# A nanobody against a Thermoprotei MoaD/ThiS family protein

Target: MRFCAELLGNLGRSTGGEVCVELEECVEVAEVVGRVLRALGIPLDPEELLVTGEEGEPLPAKVTTCQVGRVRIVRLYRGG

Starting nanobody, numbered sequentially along the chain: QVQLVESGGGLVQAGGSLRLSCAASGATGNIHAMTWFRQAPGKEREFVAAVTIGDGTTTYLPSVKGRFTISRDNAKNTVYLQMSSLKPEDTAVYYCGGGNVLDARDDRDVDYWGQGTQVTVSS

This is the structural model for those sequences.
Amino acid sequence: MRFCAELLGNLGRSTGGEVCVELEECVEVAEVVGRVLRALGIPLDPEELLVTGEEGEPLPAKVTTCQVGRVRIVRLYRGG
Amino acid sequence: QVQLVESGGGLVQAGGSLRLSCAASGATGNIHAMTWFRQAPGKEREFVAAVTIGDGTTTYLPSVKGRFTISRDNAKNTVYLQMSSLKPEDTAVYYCGGGNVLDARDDRDVDYWGQGTQVTVSS
């Protein structure tokens, strides 16, 4: 099965905006997002990102790739 | 426009070695994995090896693992397939593929293809 992540903002400018993974089983989206970051050489932890559905909707904490096939990834700001 | 150009194919005796090259040019920012496939006459195209561009992770067809090595030179946008201990059953046209699917093992996961390079292994 194919799972795709659209990277927004600064993340998107250096990566062409989308990366996909071909998966043989359901896995947690958070795990796949970590793999995508490593594959792209992006030195951010999952806690530094917001992962949403295609329309920006929130996702369950332990959502799997069998429940969603595409997500959007945006960097969280660290302010006050 | 992305172009993939293979080279390095040829005729070699069983037990010999060849190194294939695949040079990528053009707007390659969307290429996150590069993959080698091969197709023998009358057979379906099959996955051989893949490399993830960012972290260098490699994957191999089990029958070539230990004999073939995929690598990338990021400075040259070139991927290599070092083939050793070649057998007559490795005879095929070898194709380079590229795209944004990290574990591209199916030819439907490949966005860009090279023209192919013939490898012939004689006994």
């Amino acid at each position: 099965m194919r799972f795709c992540a659209e990277l927004l903002g600064n993340l998107g400018r250096s990566t062409g905006g989308e990366v996909c993974v071909e998966l043989e089983e359901c896995v947690e989206v958070a795990e796949v997002v970590g793999r995508v970051l490593r594959a792209l050489g992006i030195p951010l932890d999952p806690e530094e990102l917001l992962v949403t559905g295609e329309e920006g909707e929130p996702l369950p904490a332990k959502v799997t790739t069998c429940q969603v096939g595409r997500v959007r990834i945006v960097r969280l700001y660290r302010g006050g | 426009q992305v172009q993939l150009v293979e080279s390095g194919g040829g005729l070699v005796q069983a037990g010999g070695s060849l190194r294939l090259s695949c040079a990528a040019s053009g707007a390659t920012g969307n290429i996150h994995a590069m993959t080698w496939f091969r197709q023998a006459p009358g057979k379906e195209r099959e996955f051989v090896a893949a490399v993830t561009i960012g972290d260098g992770t490699t994957t191999y067809l089990p029958s070539v693992k230990g004999r073939f090595t995929i690598s990338r030179d990021n400075a040259k946008n070139t991927v290599y397939l070092q083939m050793s201990s070649l057998k007559p059953e490795d005879t095929a046209v070898y194709y380079c593929g590229g795209g944004n699917v990290l574990d591209a093992r199916d030819d439907r996961d490949v966005d860009y293809w090279g023209q192919g390079t013939q490898v012939t292994v004689s006994s």

Nothing was measured in a lab; every structure and outcome here is a computed prediction.

## Across the three CDRs

Step 1 combined G29->S in CDR1, D55->L in CDR2 and D109->E in CDR3. Against the starting design, it likely lost on binding. G29 had grazed target T15 and G16, D55 had rested on target A39, and D109 had formed a salt bridge with target R2. The variant could not be placed reliably, and no single swap could be blamed.

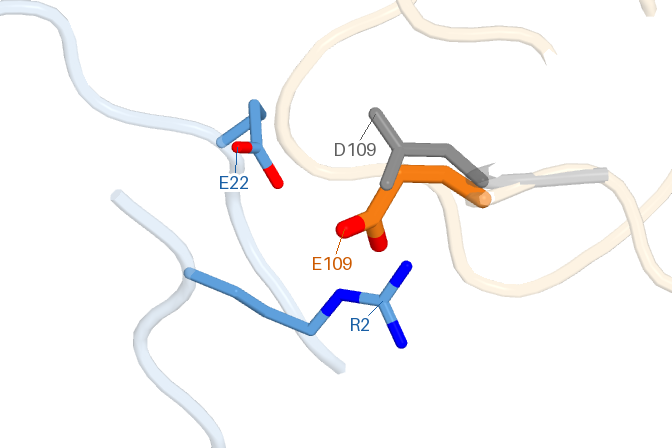
D109->E near target R2 and E22, overlaid on the earlier pose, with the old side chain gray, the new one orange and target residues blue. Each close-up shows one of several predicted models, with close polar atoms joined by dashes; only those that persist from model to model count as bonds in the text.

## CDR3 along the target strand

Step 2 tried L102->V, and the predicted outcome was a loss. L102 had hydrogen-bonded backbone to backbone with target C20 and packed against V19, V21 and A39. Shorter valine may have covered this hydrophobic patch less well, though its placement was uncertain.

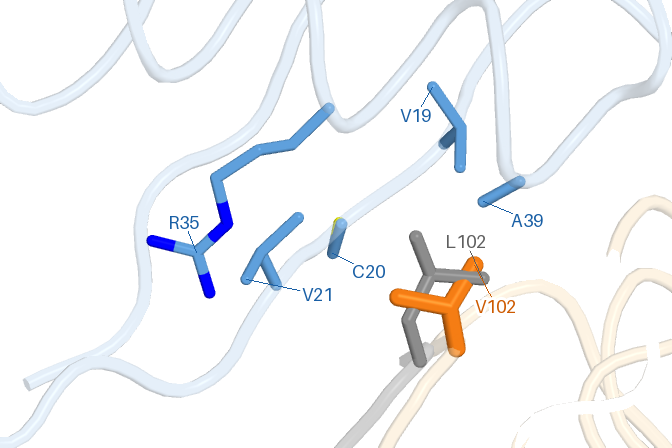
L102->V beside target V19, C20, V21 and A39.

Step 3 joined N100->R, L102->V and R105->K. Predicted binding went up, and this became the incumbent. R100 traded asparagine's hydrogen bond to the target E18 backbone for packing and a salt bridge with E18, despite lying near the target's positive R2. V102 lost target V19 but kept V21 and A39, and both positions still bonded to C20. K105 gave up a salt bridge to target E24. Since V102 had lost alone, its effect apparently depended on its companions or was outweighed by them.

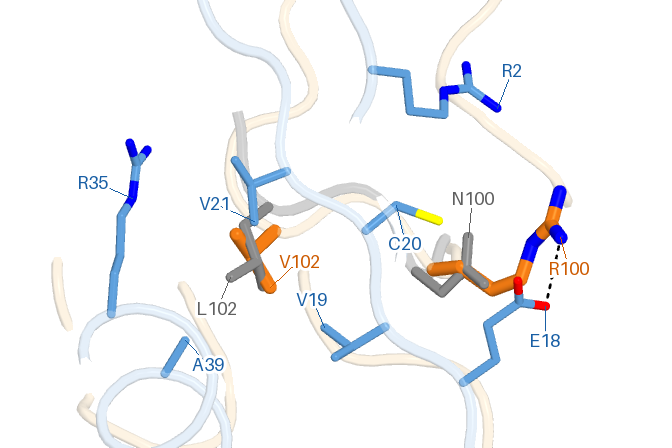
L102->V and N100->R along target E18 to V21, with R2 and A39.

In step 4, V101->F likely beat the incumbent by a wide margin and replaced it. Phenylalanine touched the same target residues as valine: R2, C20 and V21. Its broad ring probably covered them more fully, and may have suited the flat, charged end of R2.

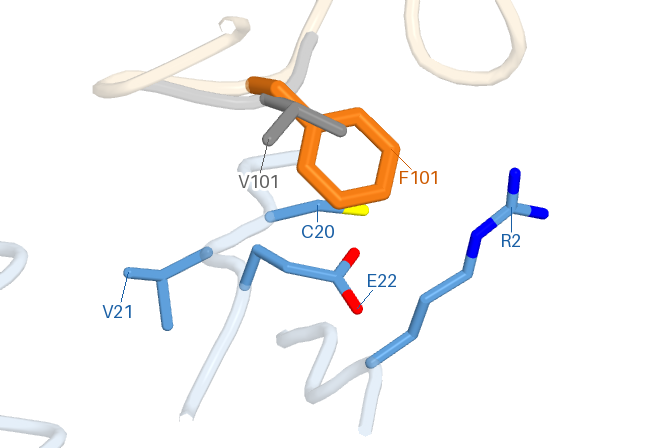
V101->F beside target R2, C20, V21 and E22.

Step 5 tried D109->R, and the predicted outcome was a large loss. No dependable complex emerged. The charge reversal removed the salt bridge to target R2 and presumably repelled it, even though nearby target E22 might have welcomed a positive residue.

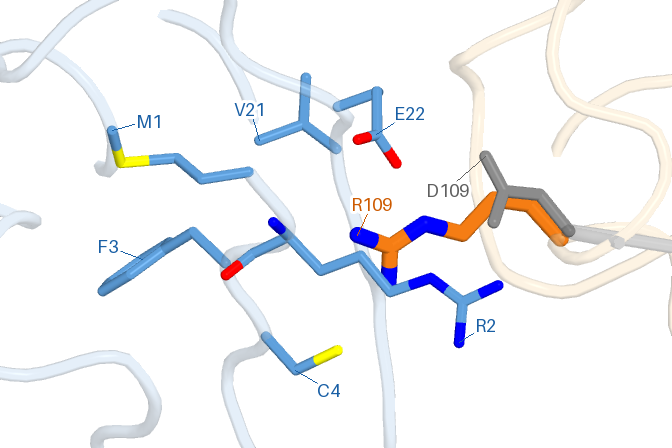
D109->R overlaid on the earlier pose, near target R2 and E22.

Step 6 combined D55->E, R100->H and F101->I. Predicted binding fell sharply, with no trustworthy arrangement to inspect. The swaps lengthened a side chain resting on target A39, shortened the partner of target E18 and removed the ring over target C20. Any could have contributed.

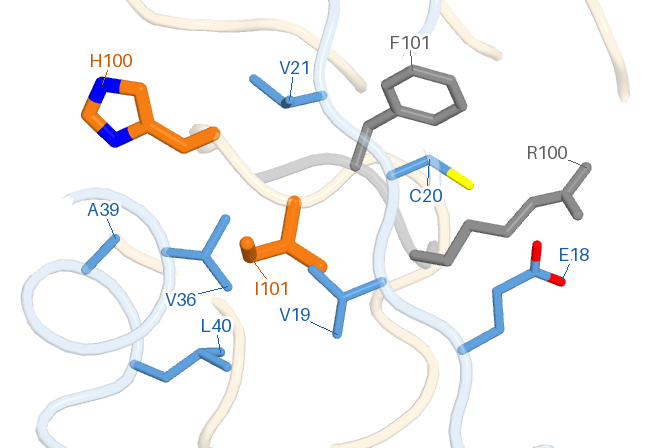
F101->I and R100->H near target E18, C20 and V21.

## CDR1, CDR2 and CDR3 between strand and helices

In step 7, H32->N in CDR1 likely lost heavily to the incumbent. Histidine had hydrogen-bonded to the backbones of target T15 and E18 while packing against T15, V19 and L40. Asparagine kept only the E18 bond and the L40 contact, suggesting that polarity alone could not replace the ring's reach and surface.

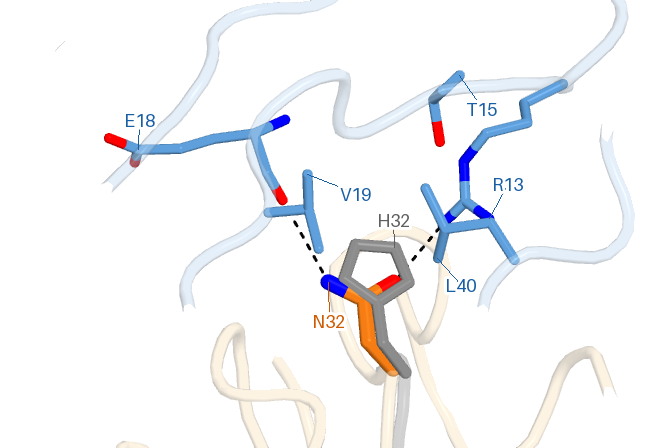
H32->N among target T15, E18, V19 and L40.

Step 8 made R100->S, V102->L and D103->P in CDR3. The predicted outcome was a large loss, with the binding position unresolved. Serine could not replace the salt bridge to target E18, and proline may have disrupted the stretch where D103 bonded to the target E22 backbone. Leucine had been accommodated at 102 in the starting design, but its role here was not isolated.

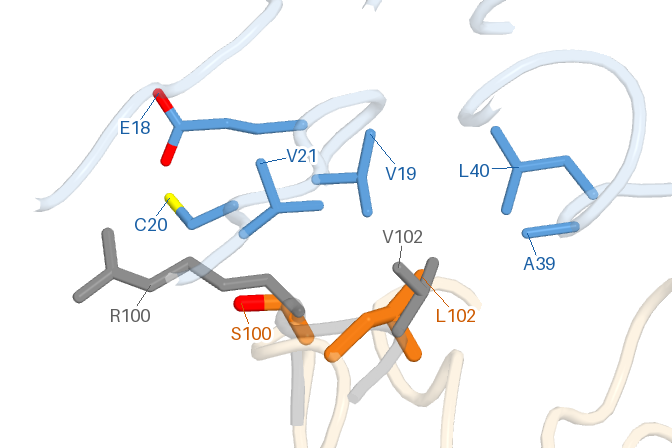
V102->L and R100->S near target E18, V19, V21 and A39.

Step 9 tried G54->Y in CDR2, and predicted binding dropped steeply. Glycine had made a backbone hydrogen bond with target A39, at the end of a helix. The variant had no convincing placement; plausibly, so close an approach left little room for a ring.

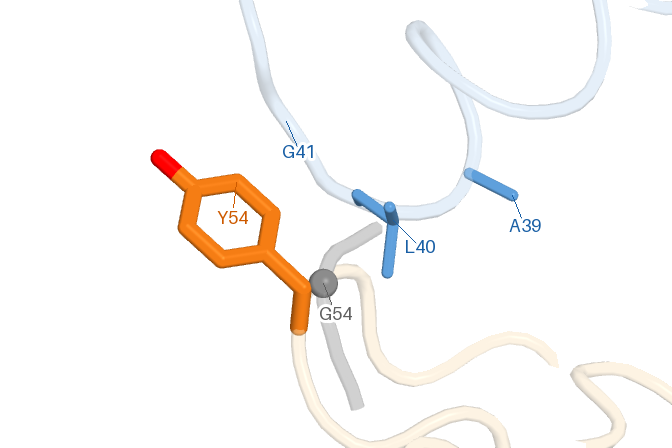
G54->Y beside target A39, L40 and G41.

In step 10, D55->M with D103->G likely fell far behind the incumbent. D55 had packed against target A39 and bonded to its backbone, while D103 had bonded to the backbone of target E22. Glycine may have loosened CDR3, but the complex was too uncertain to show which swap mattered.

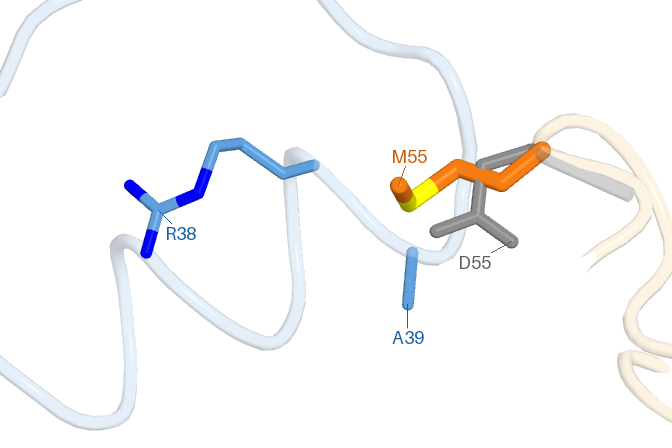
D55->M overlaid on the earlier pose, near target R38 and A39.

Step 11 combined G29->F, H32->Y and R108->S. The predicted outcome was a large loss, without a reliable structure. Two bulky rings in CDR1 may have crowded the region around target T15, while serine replaced the CDR3 arginine that had made a backbone hydrogen bond with target R2.

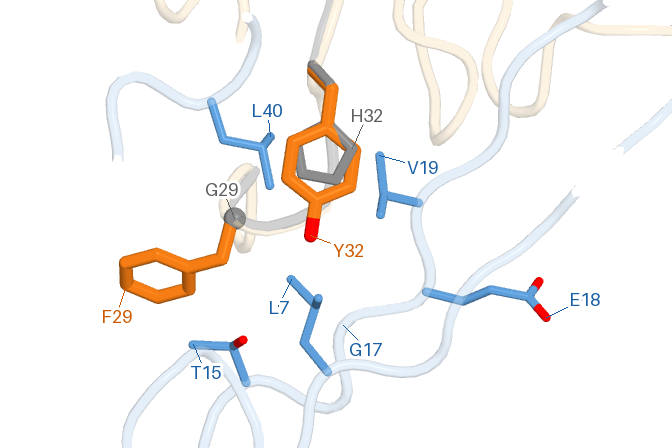
H32->Y and G29->F near target T15, E18, V19 and L40.

Step 12 tried G54->V, and predicted binding went down. Valine gained packing against target L40, but the binder's T52 and D55 lost their contacts with target A39, including the D55 backbone bond. As with tyrosine, adding a side chain seemed to disturb the close fit of CDR2.

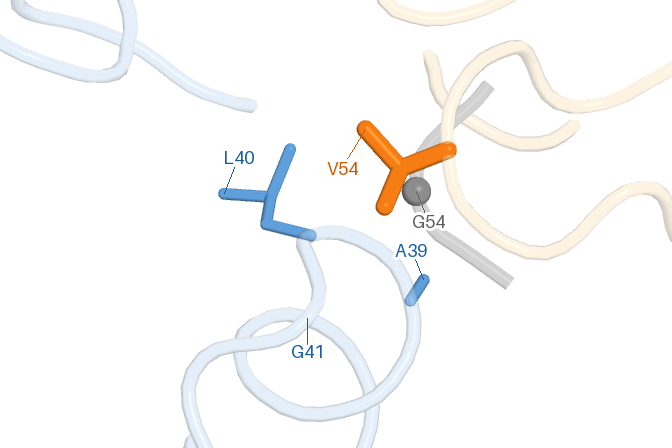
G54->V beside target A39, L40 and G41.

## The strand's charged flank and hydrophobic patch

In step 13, D109->Q likely bound far less well than the incumbent. Glutamine removed the like-charge pairing with target E22 and hydrogen-bonded to it instead. However, the salt bridge to target R2 disappeared, as did the binder's R108 bond to R2. Together with step 5, this suggested that attracting R2 mattered more than avoiding E22.

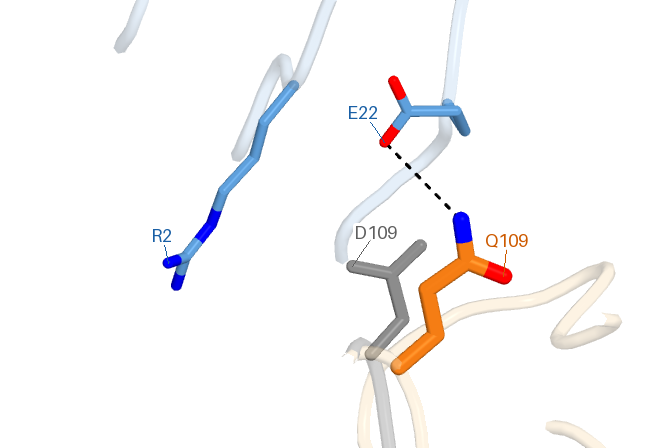
D109->Q near target R2 and E22.

Step 14 paired H32->S with V102->M. The predicted outcome was a large loss, and the new contacts could not be trusted. Serine was probably too small to span target T15, V19 and L40, while methionine put a longer, flexible chain where valine had met target V21 and A39.

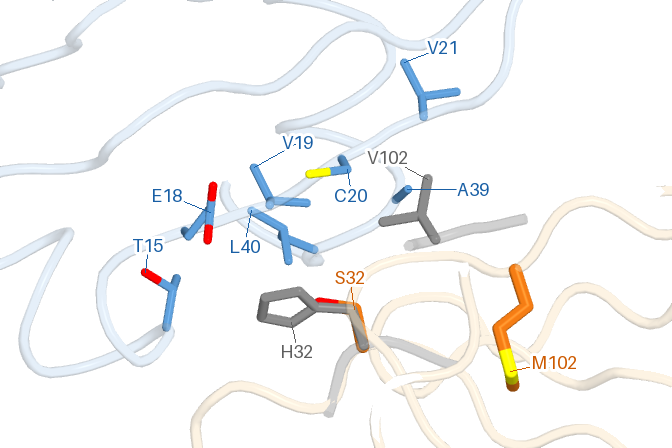
H32->S and V102->M overlaid on the earlier pose, near target T15, V19, V21 and L40.

Step 15 combined G54->A, D55->H and V102->I. Predicted binding fell sharply, leaving no credible bound arrangement. All three swaps enlarged residues that had touched target A39, so crowding was a possible cause, though none could be singled out.

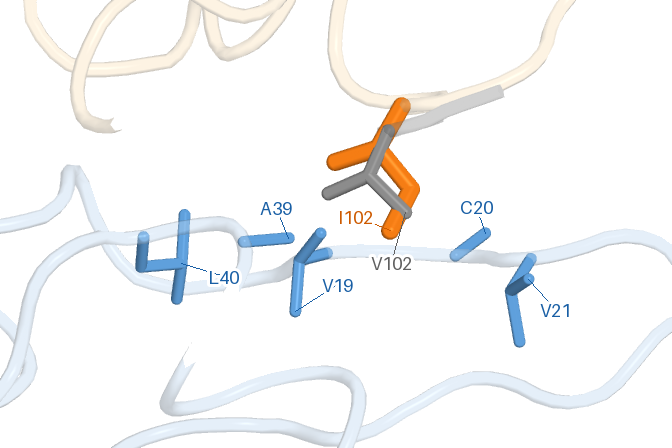
V102->I among target V19, V21, A39 and L40.

## The rim and centre of the interface

In step 16, G29->Q with D106->K likely won on binding and became the incumbent. Q29 only brushed target R13 through G16, much as glycine had brushed S14 through G16. D106 had lacked a lasting contact, and K106 just reached target E22. The binder's R108 gained a salt bridge to E22, while also nearing target R2. A more positive CDR3 may have suited E22, but the faint direct contacts explained little and neither swap was tested alone.

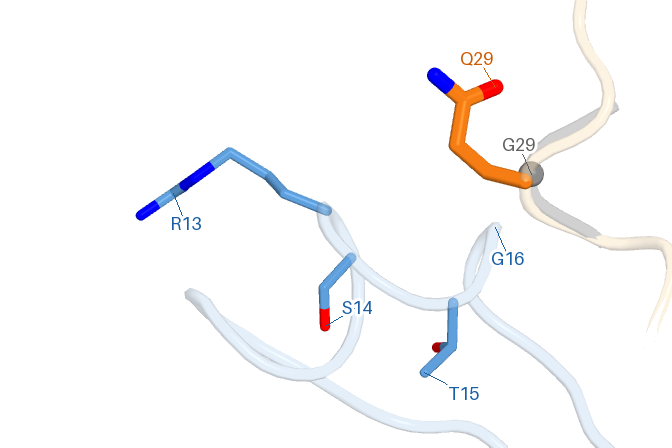
G29->Q beside target R13, S14, T15 and G16.

Step 17 tried F101->M, and the predicted outcome was a large loss. Methionine retained target R2, C20 and V21 and added E22, while the binder's N30 lost target G16. The contacts alone did not explain the drop. With valine also trailing phenylalanine, a rigid aromatic face seemed to matter.

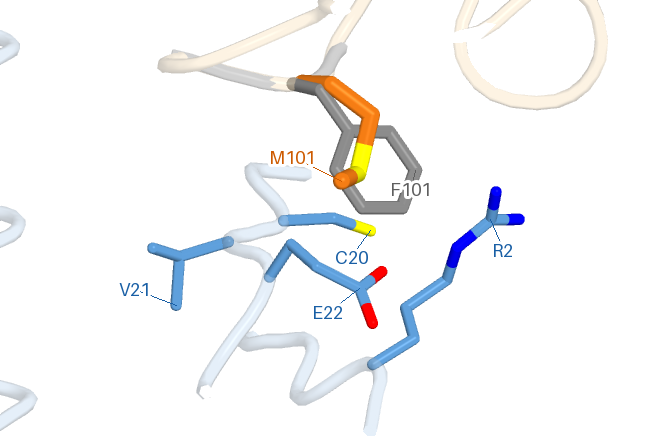
F101->M beside target R2, C20, V21 and E22.

Step 18 tried V102->A, and predicted binding dropped steeply. The variant found no dependable position. Alanine could in principle keep the backbone bond to target C20, but was probably too small to fill the space against V21 and A39.

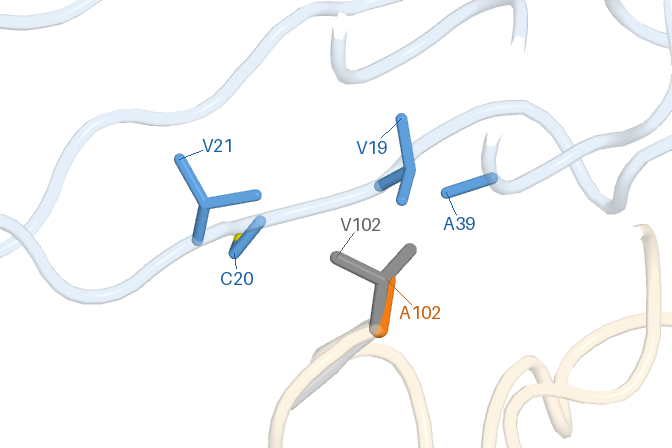
V102->A near target V19, C20, V21 and A39.

In step 19, G54->T with R100->L likely lost heavily to the incumbent, and its geometry remained uncertain. Threonine put a branched side chain beside target A39, as valine had, and leucine could not form the salt bridge to target E18. Either could have been costly.

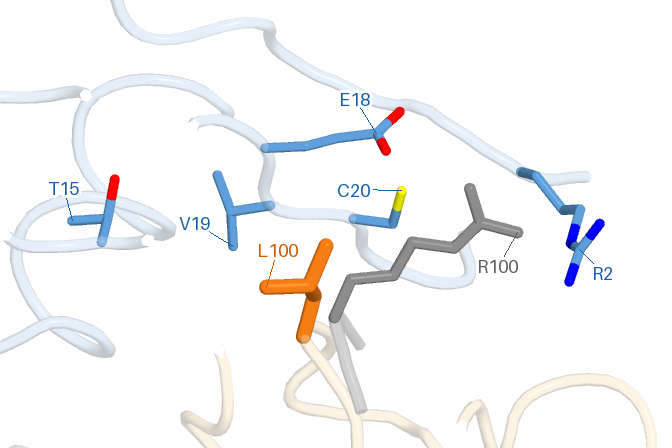
R100->L overlaid on the earlier pose, near target R2, E18 and C20.

## The assembled interface

The best design came from step 16 and carried G29->Q, N100->R, V101->F, L102->V, R105->K and D106->K. It was predicted to bind far better than the start, with a confidently modelled interface.

Final sequence: QVQLVESGGGLVQAGGSLRLSCAASGATQNIHAMTWFRQAPGKEREFVAAVTIGDGTTTYLPSVKGRFTISRDNAKNTVYLQMSSLKPEDTAVYYCGGGRFVDAKKDRDVDYWGQGTQVTVSS

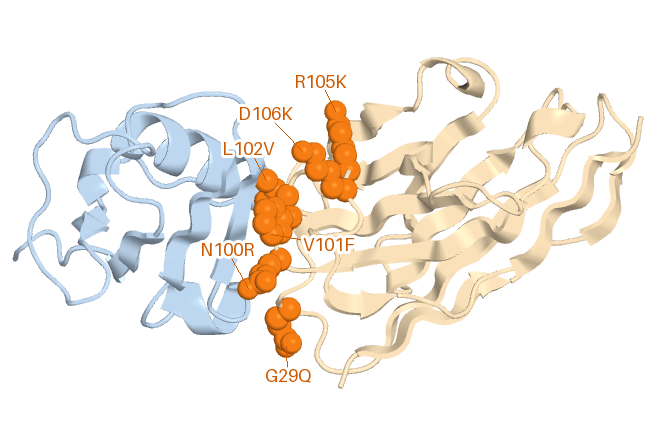
The final complex, with the target pale blue, the binder pale orange and side chains that differ from the start as orange spheres.

The predictions favored a CDR3 lying along the target strand, with binder positions 100 and 102 bonded to the C20 backbone. They preferred an aromatic ring at 101, over target R2, C20 and V21, and a hydrophobic side chain larger than alanine at 102, against V21 and A39. Valine served there, although leucine did better in the starting background.

Around this core, they favored aspartate at 109 for target R2 and histidine at 32 for target T15, E18, V19 and L40. Glycine at 54 appeared to let CDR2 sit close to target A39. Arginine at 100, paired with target E18, and positive residues near target E22 also featured, though these were only tested in combinations.

The predictions argued against neutralizing or reversing the charge at 109, replacing the rings at 32 or 101, shrinking 102 to alanine and adding bulk at 54, even where a swap offered a new contact.